The target is a putative two-component response regulator from Flavihumibacter, possibly a single domain of it.

Target sequence: MEILERNIDKPAGGNMNRSFKVFLGEDDLDDQDFFKEAFESLDHDYEVSCFTNGKVLLEYLQRLDDSQLPSLIVLDYNLPLMNGSEILKMLAETNRYHKIPKLIWSTSSSPAFRKSCLENGAADYLVKPSDVDGLVRIGKKMKEYISH

Starting minibinder: GEALEQALAAFAEIERLLDSGEIDPGAAARRLLYVAFPFRYAPDGDPEDRRQVRRVRRRVRRRVEERRRQ

Structure prediction before any mutation:
């Protein structure tokens, strides 16, 4: 399924091999769509793949060659079975993913959740916005982690 | 309801503007977000309205992606 998505999602008129890949762990279909549309609508060089739970995301990562790894991983804190902080911990068990920035994207502003995620390797903890302008601003902020 | 009918009409207008070339794919994608976003953050909203808005938005979004590839 994910292979078909990559083959379909080609940037127009550009170098197809230069898209920055973003993996989103998110089980809410609307939040998936809003993230994807906000992130991709900002410009031309990003491709978002969505995963509904951490196990699927982790298994997919294991199947990739290093050249296919994403440039950014974004995780909803509230994923089924395994919360975002637990997924971060699993990602940290190997050096393979250490260069990939990892962000949490959550409805909760809990200081305890934020602290736990940062301690387990998140580069930032972002609260889901309440309006579209906020969504656009967060997309721009997330892109900063990709390009330094 | 009235909110749903307004959203569906807005999606149809975005699609028309995209097809005629009056707005670019990026602008169309942004307008889709503005139309759909209130249905995500309406906890009292009808779940069926939310699903219908998502369905129509996704259809129009596919048209946006096709135009971006041209």
């Amino acid at each position: 399924m994910e292979i078909l998505e990559r083959n379909i999602d080609k940037p127009a008129g550009g170098n197809m091999n230069r898209s920055f890949k973003v993996f989103l762990g998110e089980d809410d279909l609307d939040d998936q769509d809003f993230f994807k549309e906000a992130f991709e609508s900002l410009d031309h060089d990003y491709e978002v793949s969505c995963f509904t739970n951490g196990k699927v995301l982790l298994e997919y990562l294991q199947r990739l060659d290093d050249s296919q790894l994403p440039s950014l991983i974004v995780l909803d804190y509230n994923l089924p079975l395994m919360n975002g902080s637990e997924i971060l911990k699993m990602l940290a068990e190997t050096n393979r993913y250490h260069k990939i920035p990892k962000l949490i994207w959550s409805t909760s502003s809990s200081p305890a959740f934020r602290k736990s995620c940062l301690e387990n390797g998140a580069a930032d903890y972002l609260v889901k916005p309440s309006d579209v302008d906020g969504l656009v601003r967060i997309g721009k902020k997330m892109k900063e982690y990709i390009s330094h | 309801g009235e909110a749903l009918e307004q959203a569906l009409a807005a999606f149809a207008e975005i699609e028309r503007l995209l097809d005629s070339g009056e707005i670019d794919p990026g602008a169309a994608a942004r307008r889709l977000l503005y139309v759909a976003f209130p249905f995500r953050y309406a906890p009292d909203g009808d779940p069926e309205d939310r699903r219908q808005v998502r369905r129509v938005r996704r259809r129009v979004r596919r048209r946006v992606e096709e135009r971006r590839r041209q």

All structures and binding outcomes here come from computation, and none has been measured.

The first candidate puts lysine in place of the binder's Arg40 (helix 2) and tyrosine in place of Arg54 (helix 3). Arg40 forms salt bridges with the target's Asp28 and Asp31 and lies against Asp30 and Phe34, while Arg54 pairs with Asp30 and touches Leu29. Together the mutations are predicted to weaken binding. No reliable bound structure emerges; disturbed charge pairing is a plausible cause, but neither mutation can be singled out.

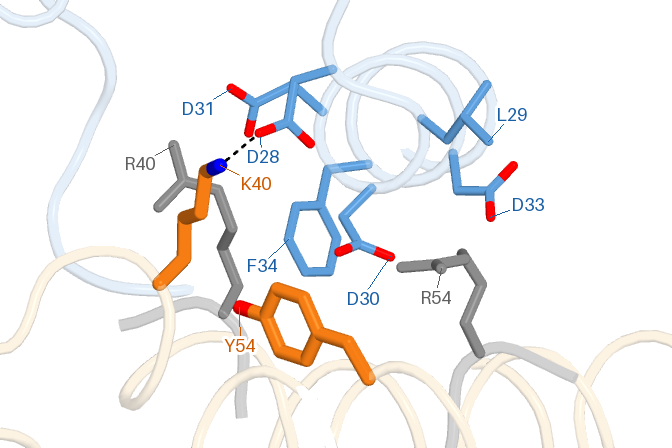
Lys40 and Tyr54 with target Asp28, Asp30, Asp31 and Phe34, showing old side chains in gray, new ones in orange and target residues in blue. Throughout, dashed lines are the polar contacts of just the one model drawn; a bond that most other predictions lack is treated as absent in the text.

Next comes valine in place of the binder's Ala36, a helix 2 residue resting against the target's Phe34. Predicted affinity falls. The binder's placement becomes uncertain, perhaps because a branched side chain needs more room than this spot offers.

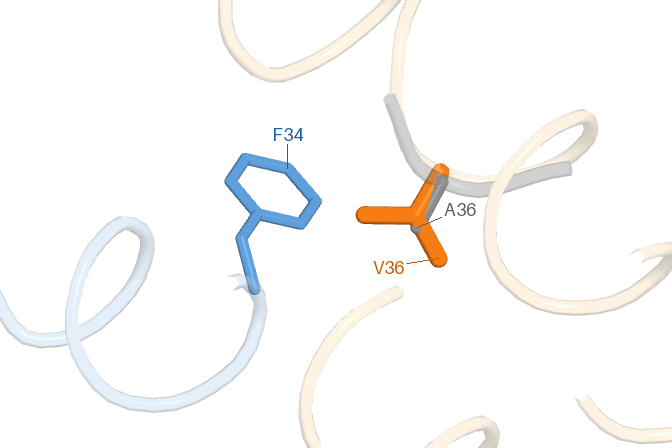
Valine at binder position 36, with target Phe34.

Arginine in place of Tyr34 changes a helix 2 residue that contacts the target's Val132. This is predicted to strengthen binding. Arg34 keeps that contact and adds a salt bridge to the target's Asp133, suggesting that its long chain covers the valine while its charged tip reaches the acid. This candidate becomes the current lead.

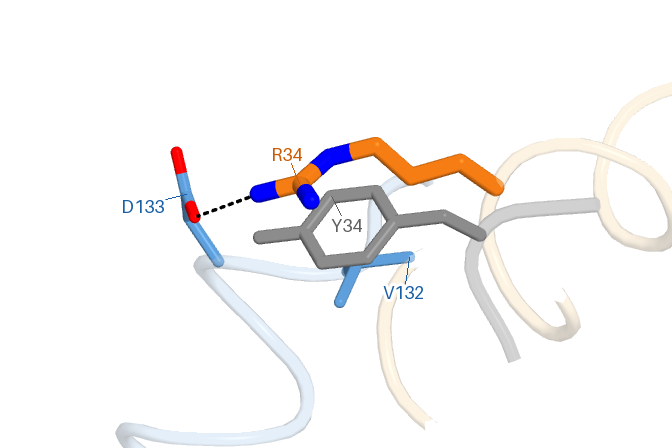
Arginine at binder position 34, with target Val132 and Asp133.

On that background, leucine goes in place of Arg57, which lies against the target's Asp33 from helix 3 and forms a salt bridge with it. The result is a large predicted loss. The complex cannot be modelled with confidence, but leucine presumably leaves the aspartate short of a partner.

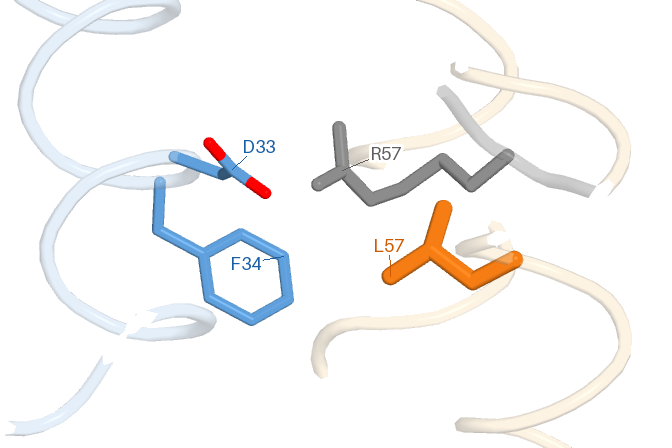
Leucine at binder position 57, with target Asp33 and Phe34.

Another candidate has glutamate in place of Ala36, the small binder residue against the target's Phe34. It is predicted to be strongly deleterious, and yields no dependable structure. Crowding would explain both this and valine, with negative charge a likely extra burden near the target's acids.

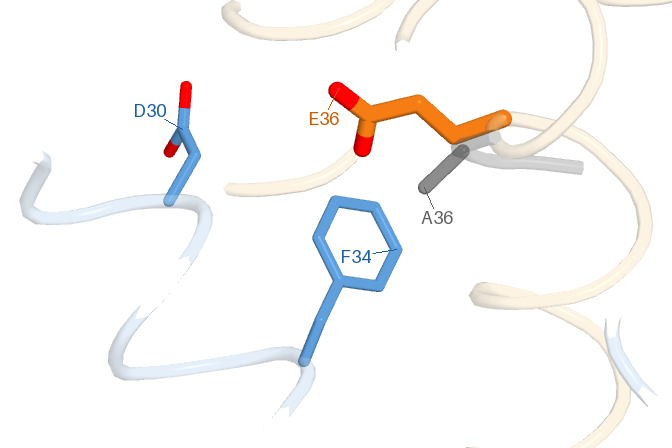
Glutamate at binder position 36, with target Asp30 and Phe34.

Alanine in place of Arg58 shortens a helix 3 side chain that also pairs with the target's Asp33. Predicted affinity falls sharply. No convincing binding mode remains, which suggests that neighboring Arg57 cannot make up for the missing charge.

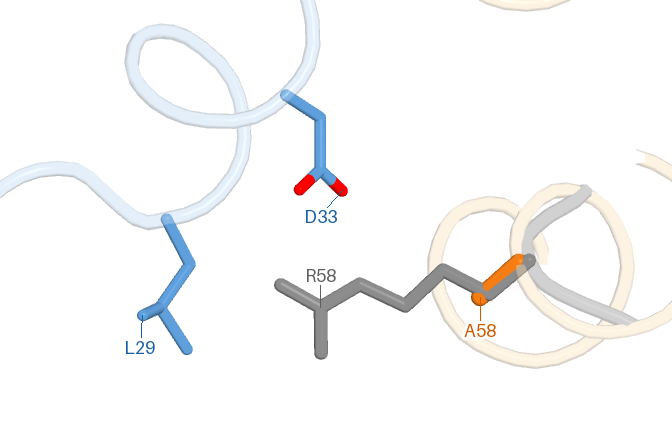
Alanine at binder position 58, overlaid on the earlier design's pose, with target Leu29 and Asp33.

Histidine in place of Arg40 alters the binder residue that bridges to the target's Asp28 and Asp31 and touches Asp30 and Phe34. This is predicted to weaken binding greatly. His40 still touches Asp30 and Phe34, but offers Asp31 only a hydrogen bond. The binder's Arg50 also loses its salt bridges and Arg54 leaves Leu29, although Arg58 picks up Asp30. A shorter, mostly neutral side chain probably serves this acidic cluster poorly.

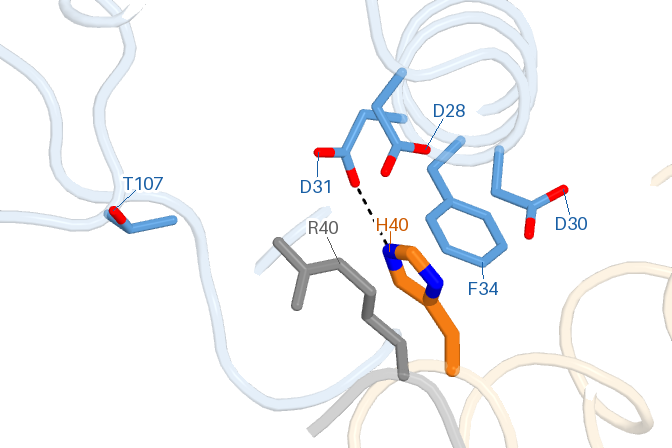
Histidine at binder position 40, with target Asp28, Asp30, Asp31 and Phe34.

The next mutation is asparagine in place of Arg57, one of the binder's partners for the target's Asp33. A large loss is predicted, with no trustworthy model of the complex. Since polar asparagine fares as poorly as leucine, the position seems to need arginine's charge, reach or both.

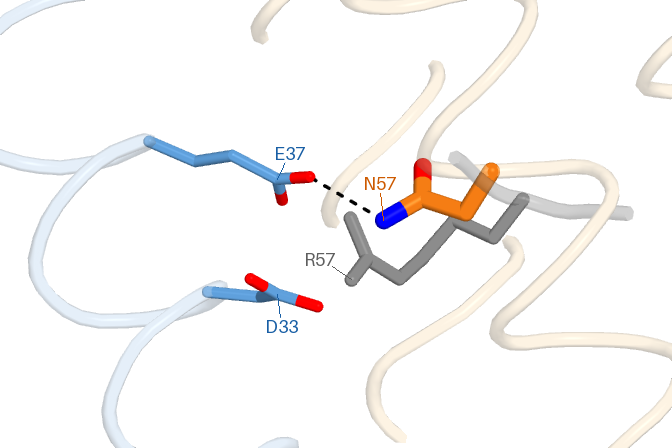
Asparagine at binder position 57, with target Asp33 and Glu37.

One candidate combines tyrosine in place of Arg30 with tyrosine in place of Arg58. Arg30, on helix 2, only grazes the target's Val136, whereas Arg58 pairs with Asp33. The combination is predicted to be highly deleterious, and its pose is unresolved. Losing the Arg58 salt bridge could suffice, as the alanine result suggests, but position 30 may contribute.

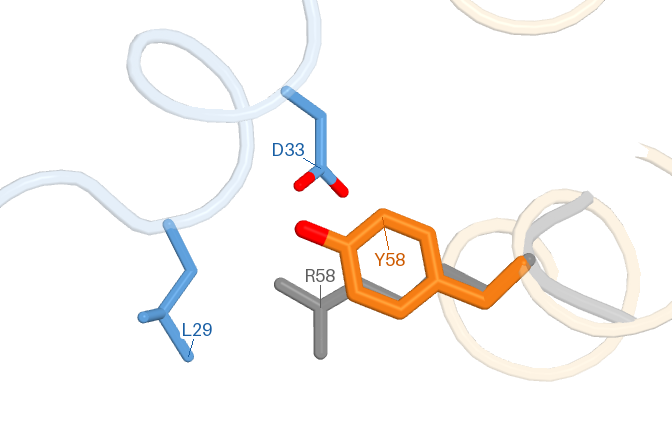
Tyrosine at binder position 58, overlaid on the earlier design's pose, with target Leu29 and Asp33.

Methionine in place of Arg30 now accompanies phenylalanine in place of Arg54. The former arginine brushes the target's Val136; the latter touches Leu29 and pairs with Asp30. Predicted affinity drops steeply. Met30 makes only glancing contacts, and Phe54 lies against Asp30 and Phe34 without a compensating charge. The binder's Arg58 gains a bridge to Asp30, but Arg50 loses its bridge to Asp28, and Arg40 and Arg57 lose some packing. Disrupted charge pairing is a likely cause, though the two mutations are not separated.

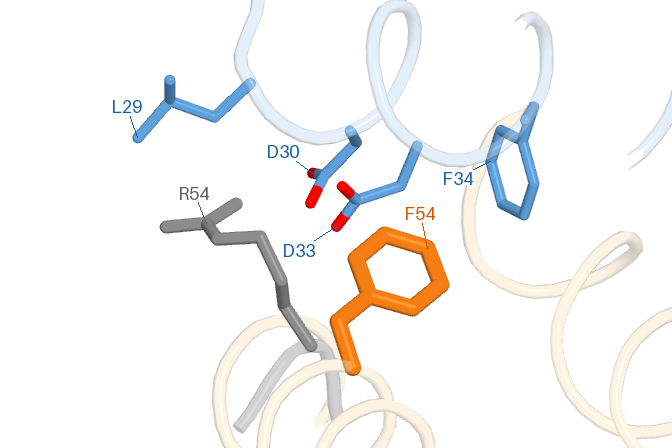
Phenylalanine at binder position 54, with target Leu29, Asp30, Asp33 and Phe34.

Tyrosine in place of Arg30, at the fringe near the target's Val136, is then paired with phenylalanine in place of Tyr41, a helix 2 residue hydrogen-bonded to the backbone of the target's Pro129. This is predicted to weaken binding. Tyr30 meets Val132 and hydrogen-bonds to Asp133, while Phe41 touches Ser130 but lacks the hydroxyl for the backbone bond. The binder's Arg40 also loses its bridge to Asp28 and its contact with Asp30. These losses may outweigh the new contacts.

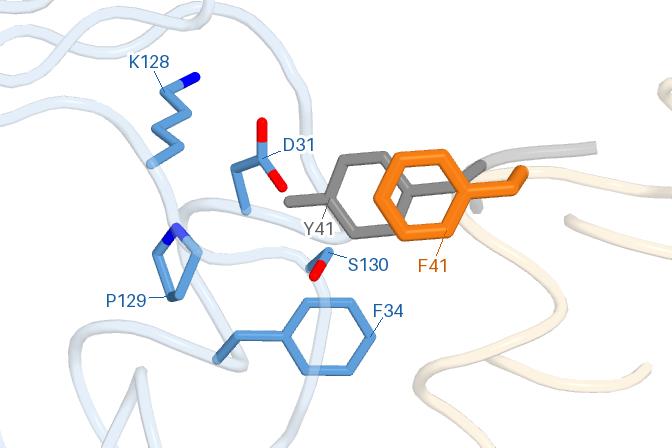
Phenylalanine at binder position 41, with target Asp31, Pro129 and Ser130.

Alanine in place of Arg50 changes a helix 3 residue that forms salt bridges with the target's Asp28 and Asp30. The predicted loss is large. The binder no longer settles into a clear position, so this charge probably helps to anchor it.

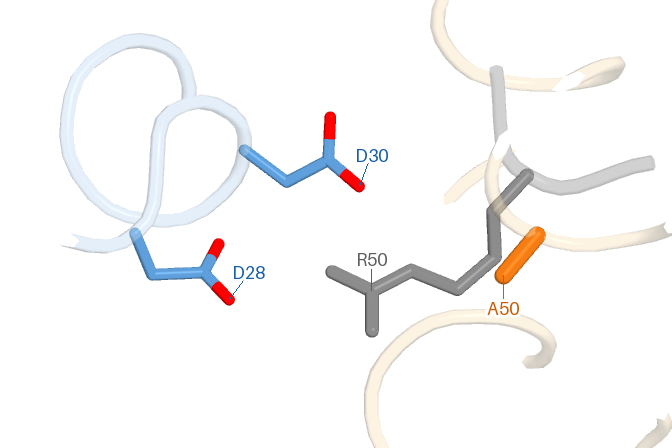
Alanine at binder position 50, with target Asp28 and Asp30.

Farther along helix 3, lysine goes in place of Arg61, which lies against the target's Glu37 and pairs with it. The mutation is predicted to be deleterious. Lys61 gives up Glu37 and merely skims Asp33. Charge alone seems insufficient, perhaps because arginine's longer reach and broad tip matter.

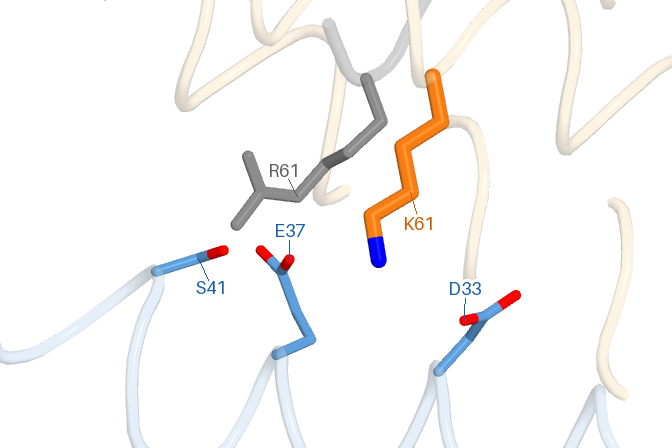
Lysine at binder position 61, with target Asp33, Glu37 and Ser41.

Valine in place of Arg30 is tried alone, changing the binder residue that grazes the target's Val136. Predicted affinity rises. Val30 makes no lasting contact with the target, so the contacts do not explain the gain. This candidate becomes the current lead, carrying Val30 and Arg34.

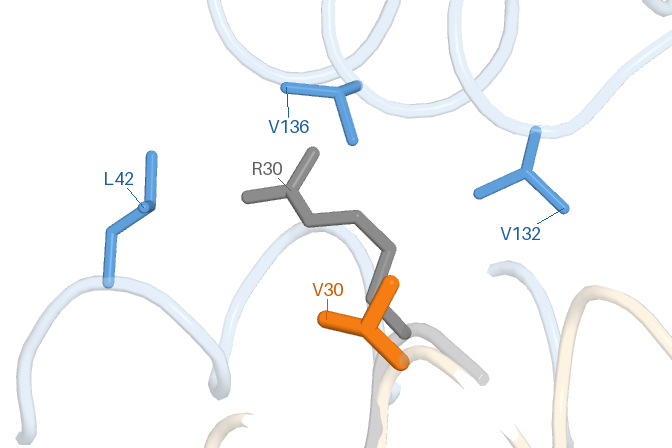
Valine at binder position 30, with target Leu42, Val132 and Val136.

Threonine in place of Asp24 alters a binder loop residue with no stable target contact. The mutation is predicted to be neutral. Thr24 likewise stays clear of the target, which probably explains the result, and the current lead keeps its aspartate.

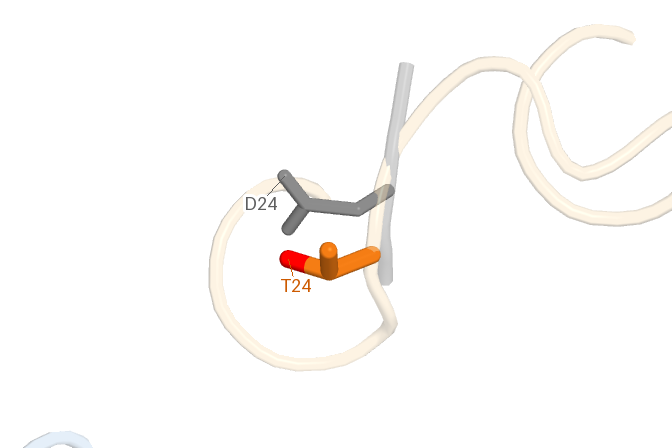
Threonine at binder position 24, with no target residue near enough to draw.

Asparagine in place of Phe37 changes a helix 2 side chain nestled against the target's Phe34 and its Pro129 to Val132 stretch. Predicted affinity falls a long way, and the bound arrangement becomes uncertain. A small polar amide is probably a poor cover for this partly hydrophobic surface.

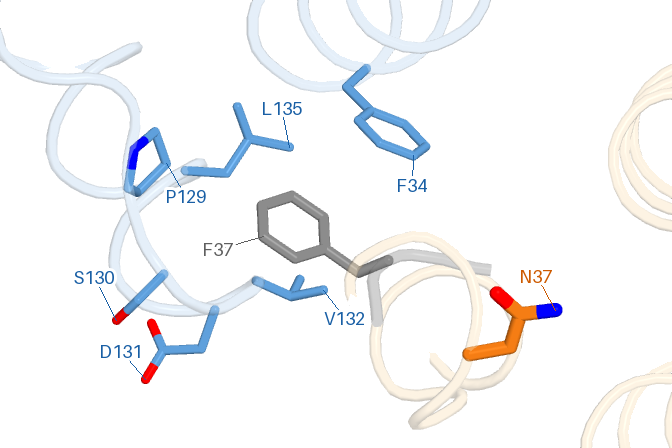
Asparagine at binder position 37, overlaid on the earlier design's pose, with target Phe34, Pro129 to Val132, and Leu135.

Also on helix 2, histidine in place of Leu33 comes with methionine in place of Ala36. Both original residues touch the target's Phe34, and Leu33 also meets Glu37 and Val132. The pair is predicted to weaken binding severely, leaving no credible complex. Added polarity at 33 or added bulk at 36 could be responsible; the latter would fit the valine and glutamate results.

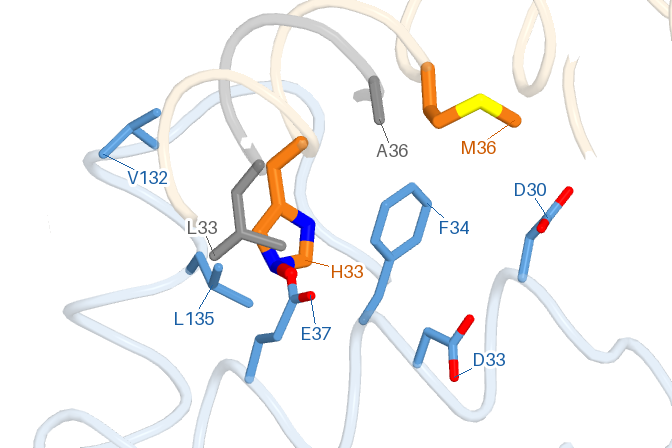
His33 and Met36 of the binder, with target Phe34, Glu37, Val132 and Leu135.

Glutamate in place of Arg58 reverses the binder charge that pairs with the target's Asp33. This brings a large predicted loss. Glu58 sits near Asp33, where repulsion is likely. The binder's Arg57 gains a bridge to Glu37, while Arg40 loses packing against Asp28. As with alanine and tyrosine, the positive charge at 58 appears to be missed.

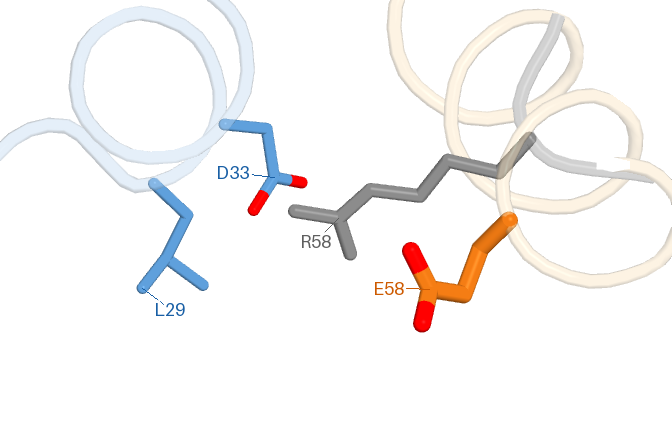
Glutamate at binder position 58, with target Leu29 and Asp33.

Isoleucine in place of Phe37 is combined with arginine in place of Tyr41. Phe37 covers the target's Phe34 and Pro129 to Val132, and in the current lead Tyr41 hydrogen-bonds to Asp31. A large gain is predicted. Ile37 keeps most of the old packing, trading Pro129 for Leu135. Arg41 forms a salt bridge with Asp31, lies along Lys128 and Ser130, and hydrogen-bonds to the Pro129 backbone. The binder's Arg54 packs closer to Asp30, though Arg34 loses its bridge to Asp133 and Arg40 loses some packing. Hydrophobic fit and the new charge pair may both help, but their shares are unknown. Both mutations are kept.

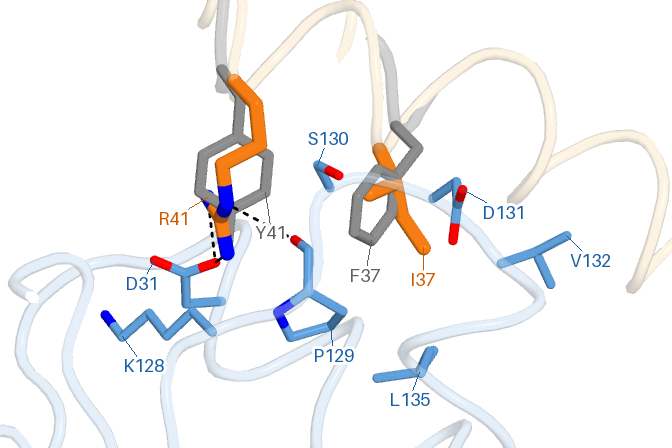
Ile37 and Arg41 of the binder, with target Asp31, Lys128 to Val132, and Leu135.

This candidate, with Val30, Arg34, Ile37 and Arg41, is the best overall. Its interface is modelled with confidence, and its predicted binding is far stronger than the starting design's.

Final sequence: GEALEQALAAFAEIERLLDSGEIDPGAAAVRLLRVAIPFRRAPDGDPEDRRQVRRVRRRVRRRVEERRRQ

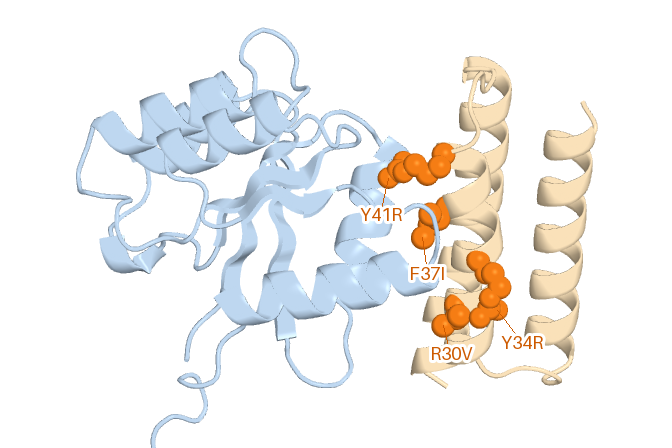
The whole final complex, with the target pale blue, the binder pale orange and side chains that differ from the start as orange spheres.

The predictions favor a binder that covers the target's Phe34, Val132 and Leu135 with nonpolar side chains and meets the surrounding acids with arginines. On helix 2, that means leucine at 33, a small alanine at 36 and a hydrophobic residue at 37, with arginine at 34 over Val132 and valine at the peripheral position 30. Arg40 and Arg41 serve the target's Asp28 and Asp31. On helix 3, Arg54, Arg57, Arg58 and Arg61 follow the target's Asp30, Asp33, Glu37 and Glu40. Arg50 also seems worth keeping, although its salt bridges do not appear in the final model. The predictions argue against larger residues at 36, a small polar one at 37, acids facing the target's acids, and replacing the charge-paired arginines, even with lysine.